Biochemist: Our starting design is an antibody Fv against a ferritin-like diiron domain-containing protein from Azotobacter beijerinckii.

Target: MNGLVRCAYRRLELAHVYRDTANELYGEANTSNGGMAKFFKNKAYYEKIRANALLEMLAEAAYHNKPVGSQ

Starting Fv: VH: EVQLVESGGGLVQPGGSLRLSCAASGFTLSDYNMHWVRQAPGKGLEWVAYINTKYDVTSYADSVKGRFTISADTSKNTAYLQMNSLRAEDTAVYYCARGSDEPDDSDSYWGQGTLVTVSS VL: DIQMTQSPSSLSASVGDRVTITCRASQSIGFRLAWYQQKPGKAPKLLIYSFDNLKSGVPSRFSGSRSGTDFTLTISSLQPEDFATYYCQQSGIVTMRLTFGQGTKVEIK

Co-folded model of the target and the binder:
Amino acid sequence: MNGLVRCAYRRLELAHVYRDTANELYGEANTSNGGMAKFFKNKAYYEKIRANALLEMLAEAAYHNKPVGSQ
Amino acid sequence: EVQLVESGGGLVQPGGSLRLSCAASGFTLSDYNMHWVRQAPGKGLEWVAYINTKYDVTSYADSVKGRFTISADTSKNTAYLQMNSLRAEDTAVYYCARGSDEPDDSDSYWGQGTLVTVSS
Amino acid sequence: DIQMTQSPSSLSASVGDRVTITCRASQSIGFRLAWYQQKPGKAPKLLIYSFDNLKSGVPSRFSGSRSGTDFTLTISSLQPEDFATYYCQQSGIVTMRLTFGQGTKVEIK
């Protein structure tokens, strides 16, 4: 139980780091031109994908850990 | 098979210029970041520059900014490092390396290095 | 700019020893830290990326960990082929700049 909660907390922390990095890169893209803007948008997209992948893993784990008889 | 072959190193006087080449094979250069990393004799690794040719983006270490230019010819699948206003402290083995397209991943493909000696 | 302070600068160890090498970042860098191994006359070889992900083909005796801005490379049981110099490297994804630590030479005792 406690190990699963700590593992989930660590993954959530990492997802927030990727999401915050994506937001920062989108901000840099908005103040950039041409290839630089596209480069930052591309990096931001990959950071967002990594964040979403971790959040999907957390949602899947929560679904499989539902108590018997719920819904 | 992925290979990187550096060439163009040699002896040059301070203030001189030299162009290094990094011929890539086994992959398309525009799909990756390409880096130059140098190592002075008996010293550690120092990142010099990188290029992403897909977006035409470059970045340089402060120690070389304004003197070195990284470029690529995608038709020859080759990256270049133009080094101007060379100084004794630029003496090093210069490696080219392929970087991952992933933001947080480093690639394991490096060339064998080419020696640049800047001496009177 | 971000500085990577690697310690120790050198160490002596025997085959079978547990070895730890530490890199401290001058500010938060998240998880974007790599570890490289370099033997004399050879190009560096990637061991670990994203602080704790083992590169394919790297022996499982190598591991990475993080506590805040302190990153650690551990070799659980040193082998003869592990005598080399090790570097940490961070990537500044927003700054587009990369920084190596100064290196740690692991020598036979």
């Amino acid at each position: 139980m406690n190990g699963l909660v700590r593992c989930a907390y660590r993954r959530l922390e990492l997802a927030h780091v990727y999401r915050d990095t994506a937001n920062e890169l989108y901000g840099e893209a908005n103040t950039s031109n041409g290839g630089m803007a596209k480069f930052f948008k591309n990096k931001a997209y990959y950071e967002k994908i990594r964040a979403n992948a971790l959040l999907e893993m957390l949602a899947e784990a929560a679904y499989h850990n539902k108590p018997v008889g719920s819904q | 098979e992925v290979q990187l072959v550096e060439s163009g190193g040699g002896l040059v006087q301070p203030g001189g210029s030299l162009r290094l080449s990094c011929a890539a094979s086994g992959f398309t250069l525009s799909d990756y970041n390409m880096h130059w990393v140098r190592q002075a004799p008996g010293k550690g690794l120092e990142w010099v520059a990188y290029i992403n040719t897909k977006y035409d983006v470059t970045s340089y270490a402060d120690s070389v900014k304004g003197r070195f230019t990284i470029s690529a010819d995608t038709s020859k699948n080759t990256a270049y490092l133009q080094m101007n206003s060379l100084r004794a402290e630029d003496t090093a083995v210069y490696y080219c390396a392929r970087g991952s397209d992933e933001p947080d991943d480093s690639d394991s493909y490096w060339g064998q290095g080419t020696l640049v000696t800047v001496s009177s | 700019d971000i500085q990577m302070t690697q310690s120790p600068s050198s160490l002596s160890a025997s085959v079978g020893d547990r070895v730890t090498i530490t890199c401290r970042a001058s500010q938060s860098i998240g998880f974007r830290l790599a570890w490289y191994q370099q033997k004399p006359g050879k190009a560096p070889k990637l061991l670990i990326y994203s602080f704790d992900n083992l590169k394919s083909g790297v022996p499982s005796r190598f591991s990475g960990s993080r506590s805040g801005t302190d990153f650690t490379l551990t070799i659980s049981s040193l082998q003869p082929e592990d005598f080399a110099t090790y570097y940490c490297q961070q990537s500044g994804i927003v700054t587009m700049r990369l920084t190596f630590g100064q290196g740690t030479k692991v020598e036979i005792k």

How does it sit?

Structural biologist: All structures and binding outcomes here are computed, not measured. I number each chain sequentially and label binder residues heavy or light; unlabelled residues are the target's.

The Fv lies across helices. Heavy Y50, heavy N52, heavy Y55, heavy V57 and light M96 surround F39, while heavy E102 and heavy D104 pair with R50. Light F31 rests on L14 and V17, light R32 pairs with E47, and light I93 and light V94 cover L25.

Biochemist: Does heavy Y50F + heavy P103D damage binding?

Structural biologist: Heavy Y50, in CDR-H2, lies against F39, and heavy P103, in CDR-H3, grazes E47. Predicted binding improves, making this the baseline. The phenylalanine keeps the F39 contact, suggesting the hydroxyl is dispensable, and the aspartate just reaches the positive R50. Either replacement could be responsible.

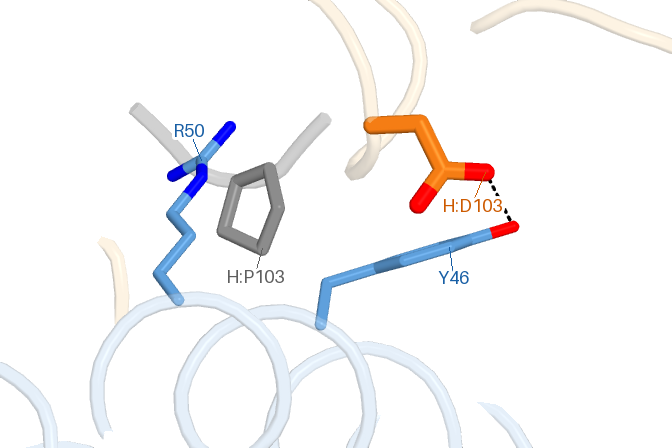
Heavy P103D near target Y46 and R50, with the old binder laid onto the new pose, the old side chain gray, the new orange and target residues blue. Only one of the repeated predictions is pictured each time, with dashes for its possible hydrogen bonds; the text counts only contacts that most of the models share.

Biochemist: How does light R32Y compare with that baseline?

Structural biologist: This CDR-L1 arginine forms a salt bridge with E47 but sits near the like-charged R50. The variant probably outperforms the baseline and is kept. Tyrosine packs against Y18, T21 and E47, hydrogen bonding to T21 and E47. It seems to add a snug polar fit while removing repulsion.

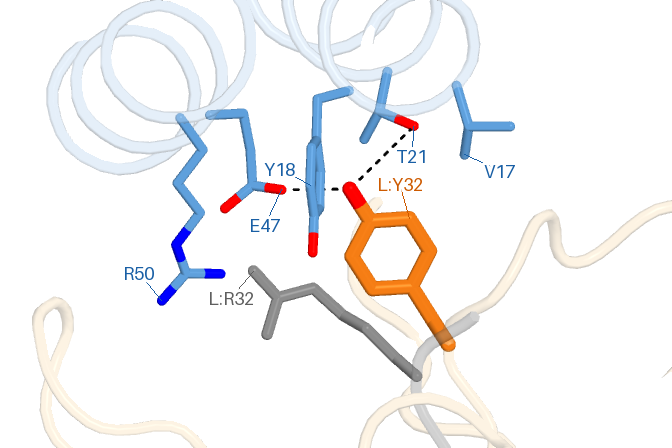
Light R32Y among target Y18, T21, E47 and R50.

Biochemist: What happens to binding with heavy N33D + light G30R?

Structural biologist: Heavy N33, in CDR-H1, only brushes F39, as light G30 does V17. Predicted binding goes up, and both carry forward. The aspartate pairs with K43, while the arginine lies along V17 and D20, hydrogen bonds to T21 and pairs with E24. Both plausibly help by meeting opposite charges.

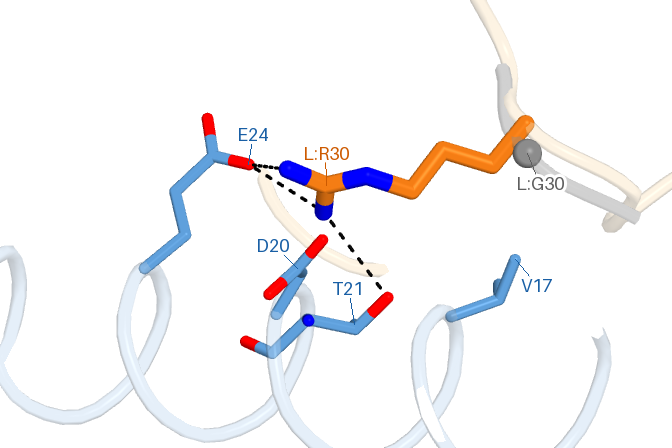
Light G30R with target V17, D20, T21 and E24.

Biochemist: Does light S50L hurt?

Structural biologist: That CDR-L2 serine has no lasting target contact. Computed binding is about the same, so the baseline stands. Leucine only skims Y18, probably too lightly to matter.

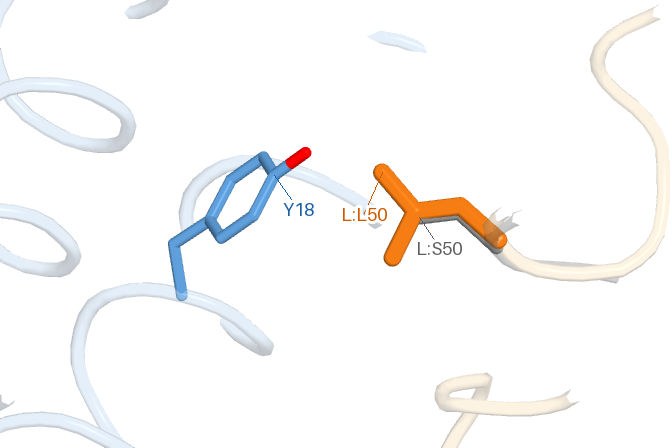
Light S50L beside target Y18.

Biochemist: How does heavy F50V + heavy Y55E + heavy E102N compare?

Structural biologist: Heavy F50 touches F39, heavy Y55 covers G35, K38, F39 and N42, and heavy E102 hydrogen bonds to Y46 and, through backbone, R50. The variant is predicted to fall far below the baseline. Valine loses F39, glutamate keeps only K38 and F39, and asparagine loses the Y46 hydrogen bond. Stripping aromatic rings from around F39 may be costly, though no replacement is isolated.

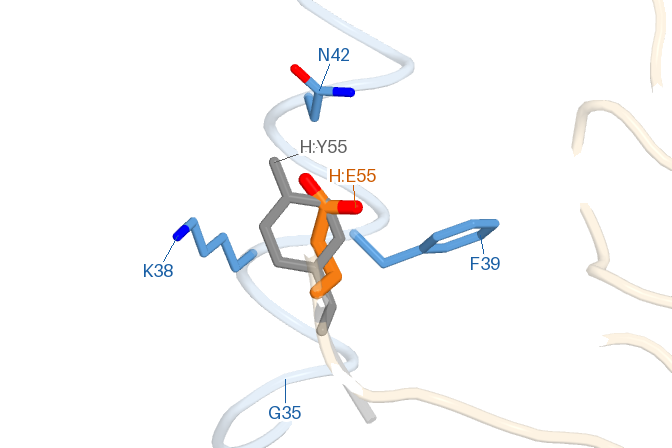
Heavy Y55E with target G35, K38, F39 and N42.

Biochemist: What happens with heavy D104V + light Y32D?

Structural biologist: Heavy D104 now only grazes R50, while light Y32 bonds to T21 and E47. Predicted binding drops sharply. Neither new residue holds a contact, and light R30 trades E24 for E47, close to R50. Losing the tyrosine may unsettle its loop, but the valine could contribute.

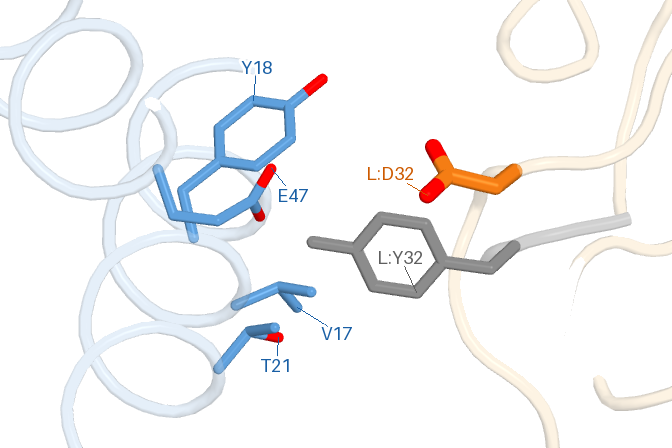
Light Y32D with target V17, Y18, T21 and E47.

Biochemist: Does heavy Y55F + heavy D103L + light S50L damage binding?

Structural biologist: Heavy Y55 covers the patch around F39, heavy D103 brushes R50, and light S50 has no steady partner. Modelled binding improves, and all three enter the baseline. Phenylalanine covers the same patch, heavy L103 packs against Y46 and R50, and light L50 skims Y18. Since light S50L was neutral alone, I suspect the heavy replacements, perhaps through added nonpolar packing.

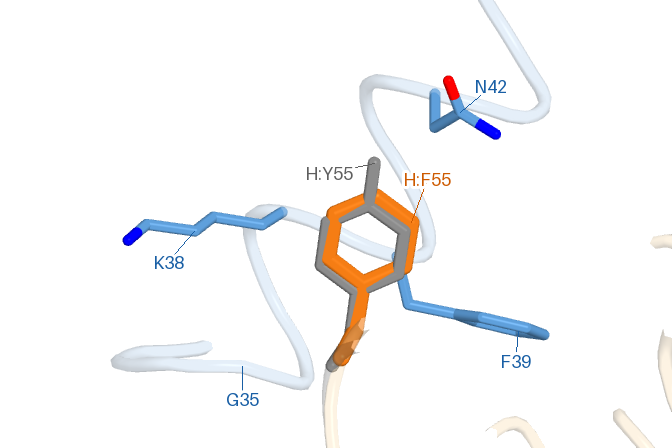
Heavy Y55F with target G35, K38, F39 and N42.

Biochemist: How does heavy F50R + heavy N52Y + light M96Q fare?

Structural biologist: All three old residues touch F39, and light M96, in CDR-L3, also meets M36 and F40. The variant is expected to underperform by a wide margin. Tyrosine keeps F39, but arginine hardly reaches it, glutamine loses it, and the salt bridge from heavy D33 to K43 goes. Polar side chains probably suit this hydrophobic patch poorly.

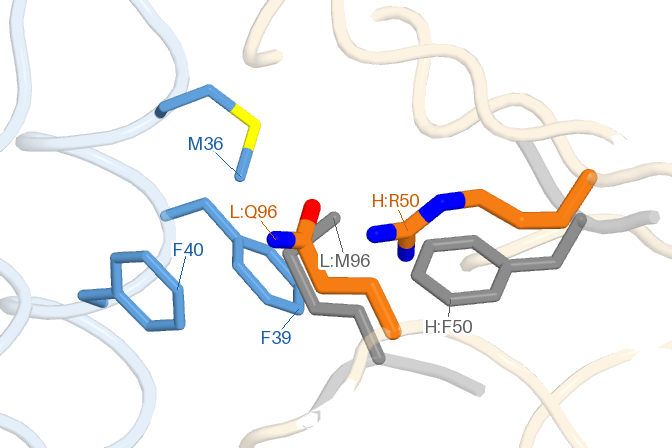
Light M96Q and heavy F50R around target M36, F39 and F40.

Biochemist: What does heavy D105S do to binding?

Structural biologist: In the baseline, this CDR-H3 aspartate forms a salt bridge with R50. Predicted binding goes down. Serine merely brushes R50, and heavy L103 loses its packing there too, so the charge may hold the arginine where the leucine can reach it.

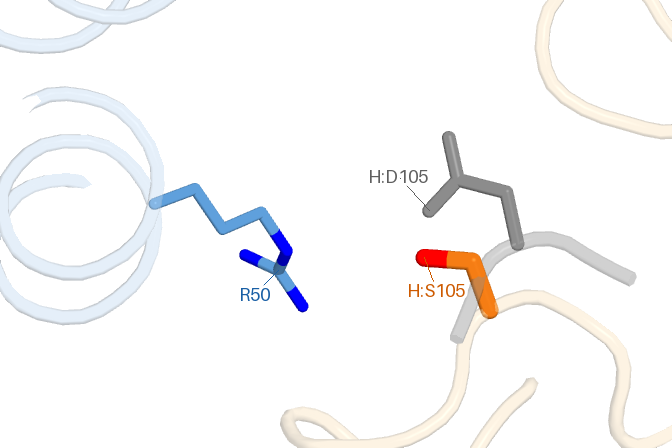
Heavy D105S beside target R50.

Biochemist: Is heavy D104K + light F31Y + light Y32F harmful?

Structural biologist: Heavy D104 grazes R50, light F31 covers E13, L14 and V17, and light Y32 touches V17 and bonds to T21 and E47. Computed binding suffers badly. Light Y31 keeps only V17, and light F32 touches T21 without hydrogen bonds. The lysine grazes R50, which loses its bridge to heavy D105. The missing hydroxyl, reduced packing and added positive charge are all suspects.

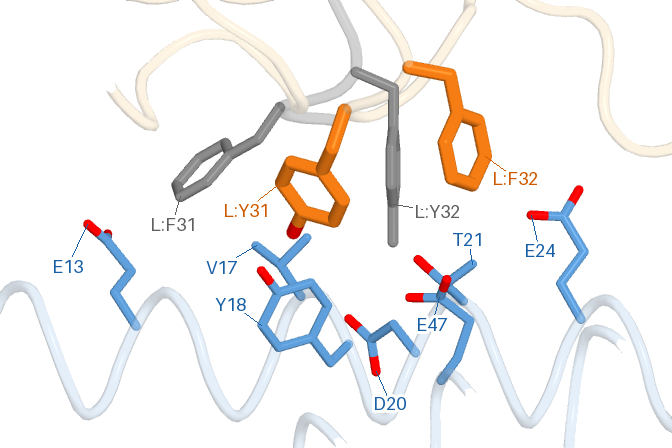
Light Y32F and light F31Y with target E13, V17, T21 and E47.

Biochemist: How does light D52Y compare with the baseline?

Structural biologist: This CDR-L2 aspartate pairs with R10. The variant probably underperforms. Tyrosine lies against R10, but that packing apparently cannot make up for the salt bridge.

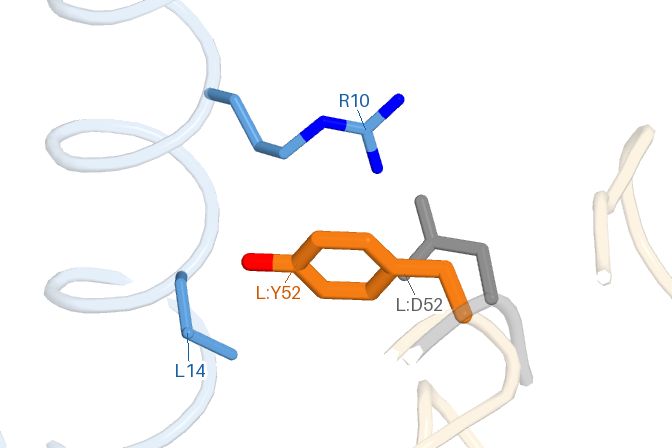
Light D52Y near target R10 and L14.

Biochemist: What happens with heavy F55Y + heavy L103P + light Y32R?

Structural biologist: Heavy F55 covers the F39 patch, heavy L103 meets Y46 and R50, and light Y32 bonds to T21 and E47. Predicted binding falls steeply with these starting residues restored. Tyrosine bonds to N42, proline touches Y18 and R50, and arginine pairs with E47, but heavy D105 loses its R50 bridge. The new contacts seem not to repay those lost.

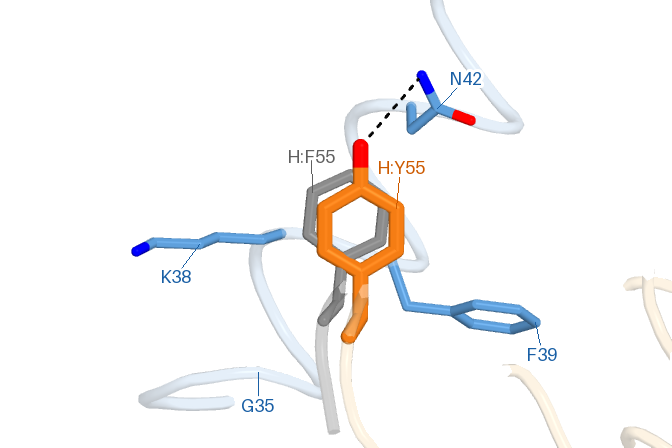
Heavy F55Y with target G35, K38, F39 and N42.

Biochemist: Does light R32 damage binding when restored alone, as light Y32R?

Structural biologist: The tyrosine rests on V17 and T21 and bonds to T21 and E47. Modelled binding suffers greatly, so this replacement could account for the previous result. Arginine pairs with E47 but approaches R50, which again loses its bridge to heavy D105. A positive charge seems ill suited to a glutamate with an arginine next door.

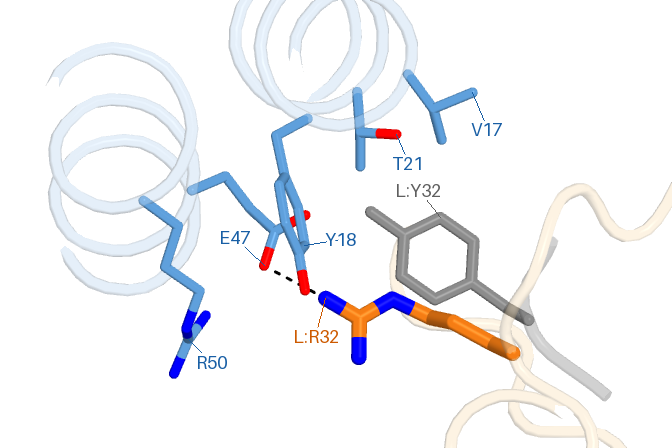
Light Y32R among target V17, T21, E47 and R50.

Biochemist: How does light F51G + light I93Y measure up?

Structural biologist: Light F51, in CDR-L2, leans on R10, and light I93, in CDR-L3, fits against T21, L25 and E47. The variant probably trails the baseline. Glycine loses R10, tyrosine only brushes L25, K43 and E47, and light V94 comes off L25. One replacement may be too small and the other too bulky.

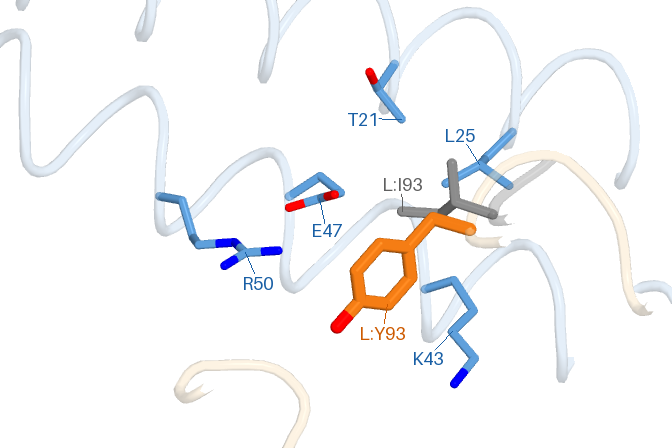
Light I93Y with target T21, L25, K43 and E47.

Biochemist: What happens with light Y32D by itself?

Structural biologist: The baseline tyrosine spans V17, T21 and E47. Predicted binding goes far down. Aspartate makes no lasting contact, and light R30 loses its T21 hydrogen bond. It is probably too short to fill the site, and E47 may repel it.

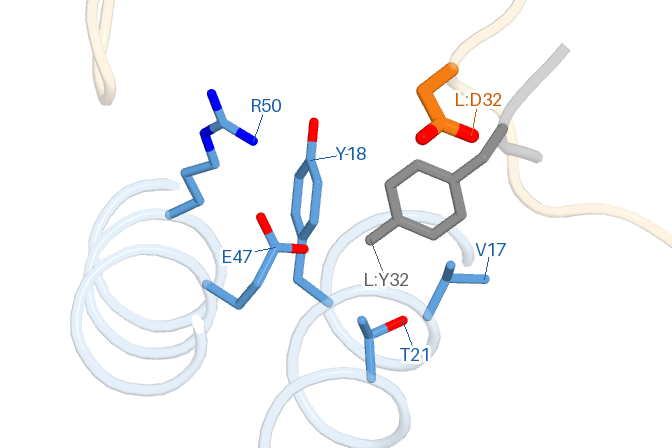
Light Y32D among target V17, T21, E47 and R50.

Biochemist: Does heavy N52S + light F31R + light Y32D hurt?

Structural biologist: Heavy N52 touches F39, light F31 covers E13, L14 and V17, and light Y32 links T21 and E47. Computed binding suffers severely. Serine keeps F39, arginine meets V17 and Y18 and pairs with E47 near R50, and aspartate has no steady partner. Light Y32D is very damaging alone, so the other two are hard to judge.

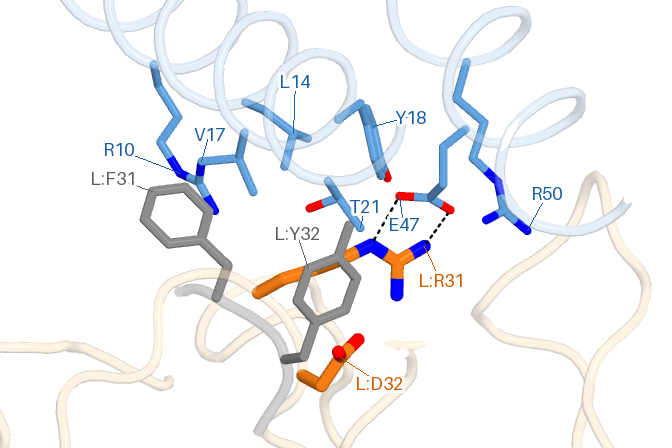
Light F31R and light Y32D with target V17, Y18, T21, E47 and R50.

Biochemist: How does heavy D104P + light F31M compare?

Structural biologist: Heavy D104 skims R50, and light F31 sits on E13, L14 and V17. The variant is predicted to do far worse. Proline still skims R50 and methionine reaches L14, V17 and Y18, so their own contacts explain little. Heavy L103 does lose Y46 and R50, hinting that proline distorts CDR-H3, though the missing ring may matter too.

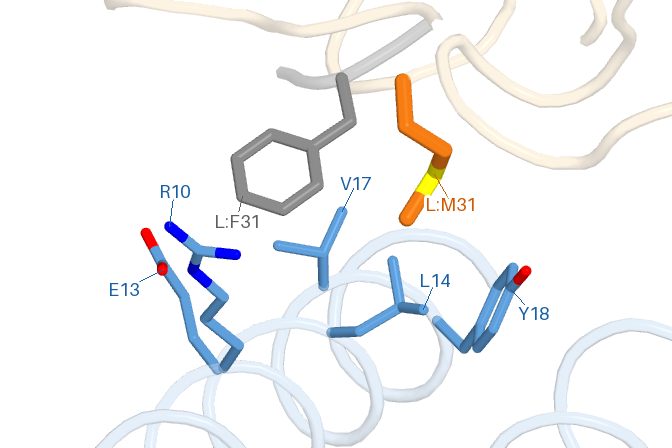
Light F31M with target E13, L14, V17 and Y18.

Biochemist: What happens with heavy D33N + heavy N52H + light D52N?

Structural biologist: Heavy D33 pairs with K43, heavy N52 touches F39, and light D52 pairs with R10. Expected binding drops a long way. Histidine keeps F39, but neither asparagine can form a salt bridge. The lost charges are a plausible cause, consistent with light D52Y.

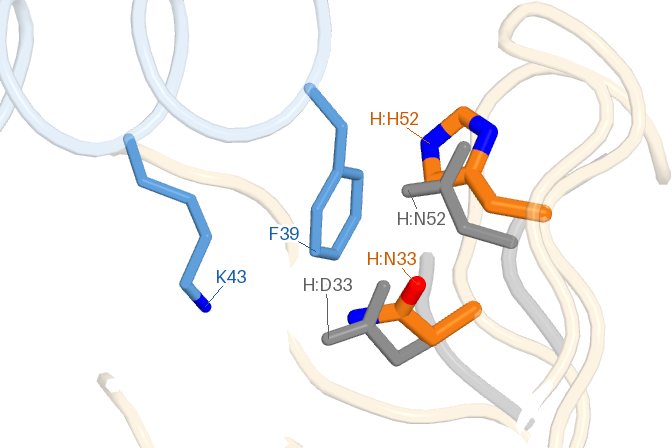
Heavy D33N and heavy N52H near target F39 and K43.

Biochemist: Which design is best overall?

Structural biologist: The one carrying heavy N33D + heavy Y50F + heavy Y55F + heavy P103L + light G30R + light R32Y + light S50L. It is predicted to bind far better than the start, with a confidently modelled interface.

Final Fv: VH: EVQLVESGGGLVQPGGSLRLSCAASGFTLSDYDMHWVRQAPGKGLEWVAFINTKFDVTSYADSVKGRFTISADTSKNTAYLQMNSLRAEDTAVYYCARGSDELDDSDSYWGQGTLVTVSS VL: DIQMTQSPSSLSASVGDRVTITCRASQSIRFYLAWYQQKPGKAPKLLIYLFDNLKSGVPSRFSGSRSGTDFTLTISSLQPEDFATYYCQQSGIVTMRLTFGQGTKVEIK

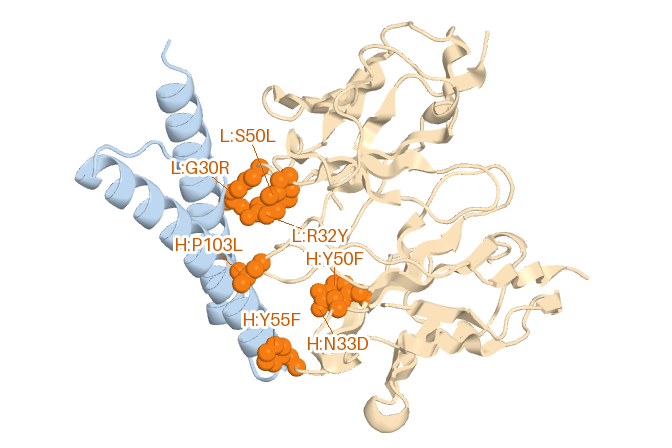
The final complex, with the target pale blue, the binder pale orange and side chains that differ from the start as orange spheres.

Biochemist: So what does this target want from a binder?

Structural biologist: The predictions most clearly favor tyrosine at light 32, with its ring against V17 and T21 and hydrogen bonds to T21 and E47. Single replacements also support aspartates at heavy 105 and light 52, facing R50 and R10.

Less certainly, because the evidence comes from combined replacements, they favor phenylalanines at heavy 50 and heavy 55 and methionine at light 96 around F39. They also favor hydrophobic packing from heavy L103, light F31, light F51 and light I93, and charge pairing from heavy D33 to K43 and light R30 to E24.

They argue against small or charged substitutes for the rings around F39, against neutralizing the aspartates that form salt bridges, and above all against arginine or aspartate at light 32.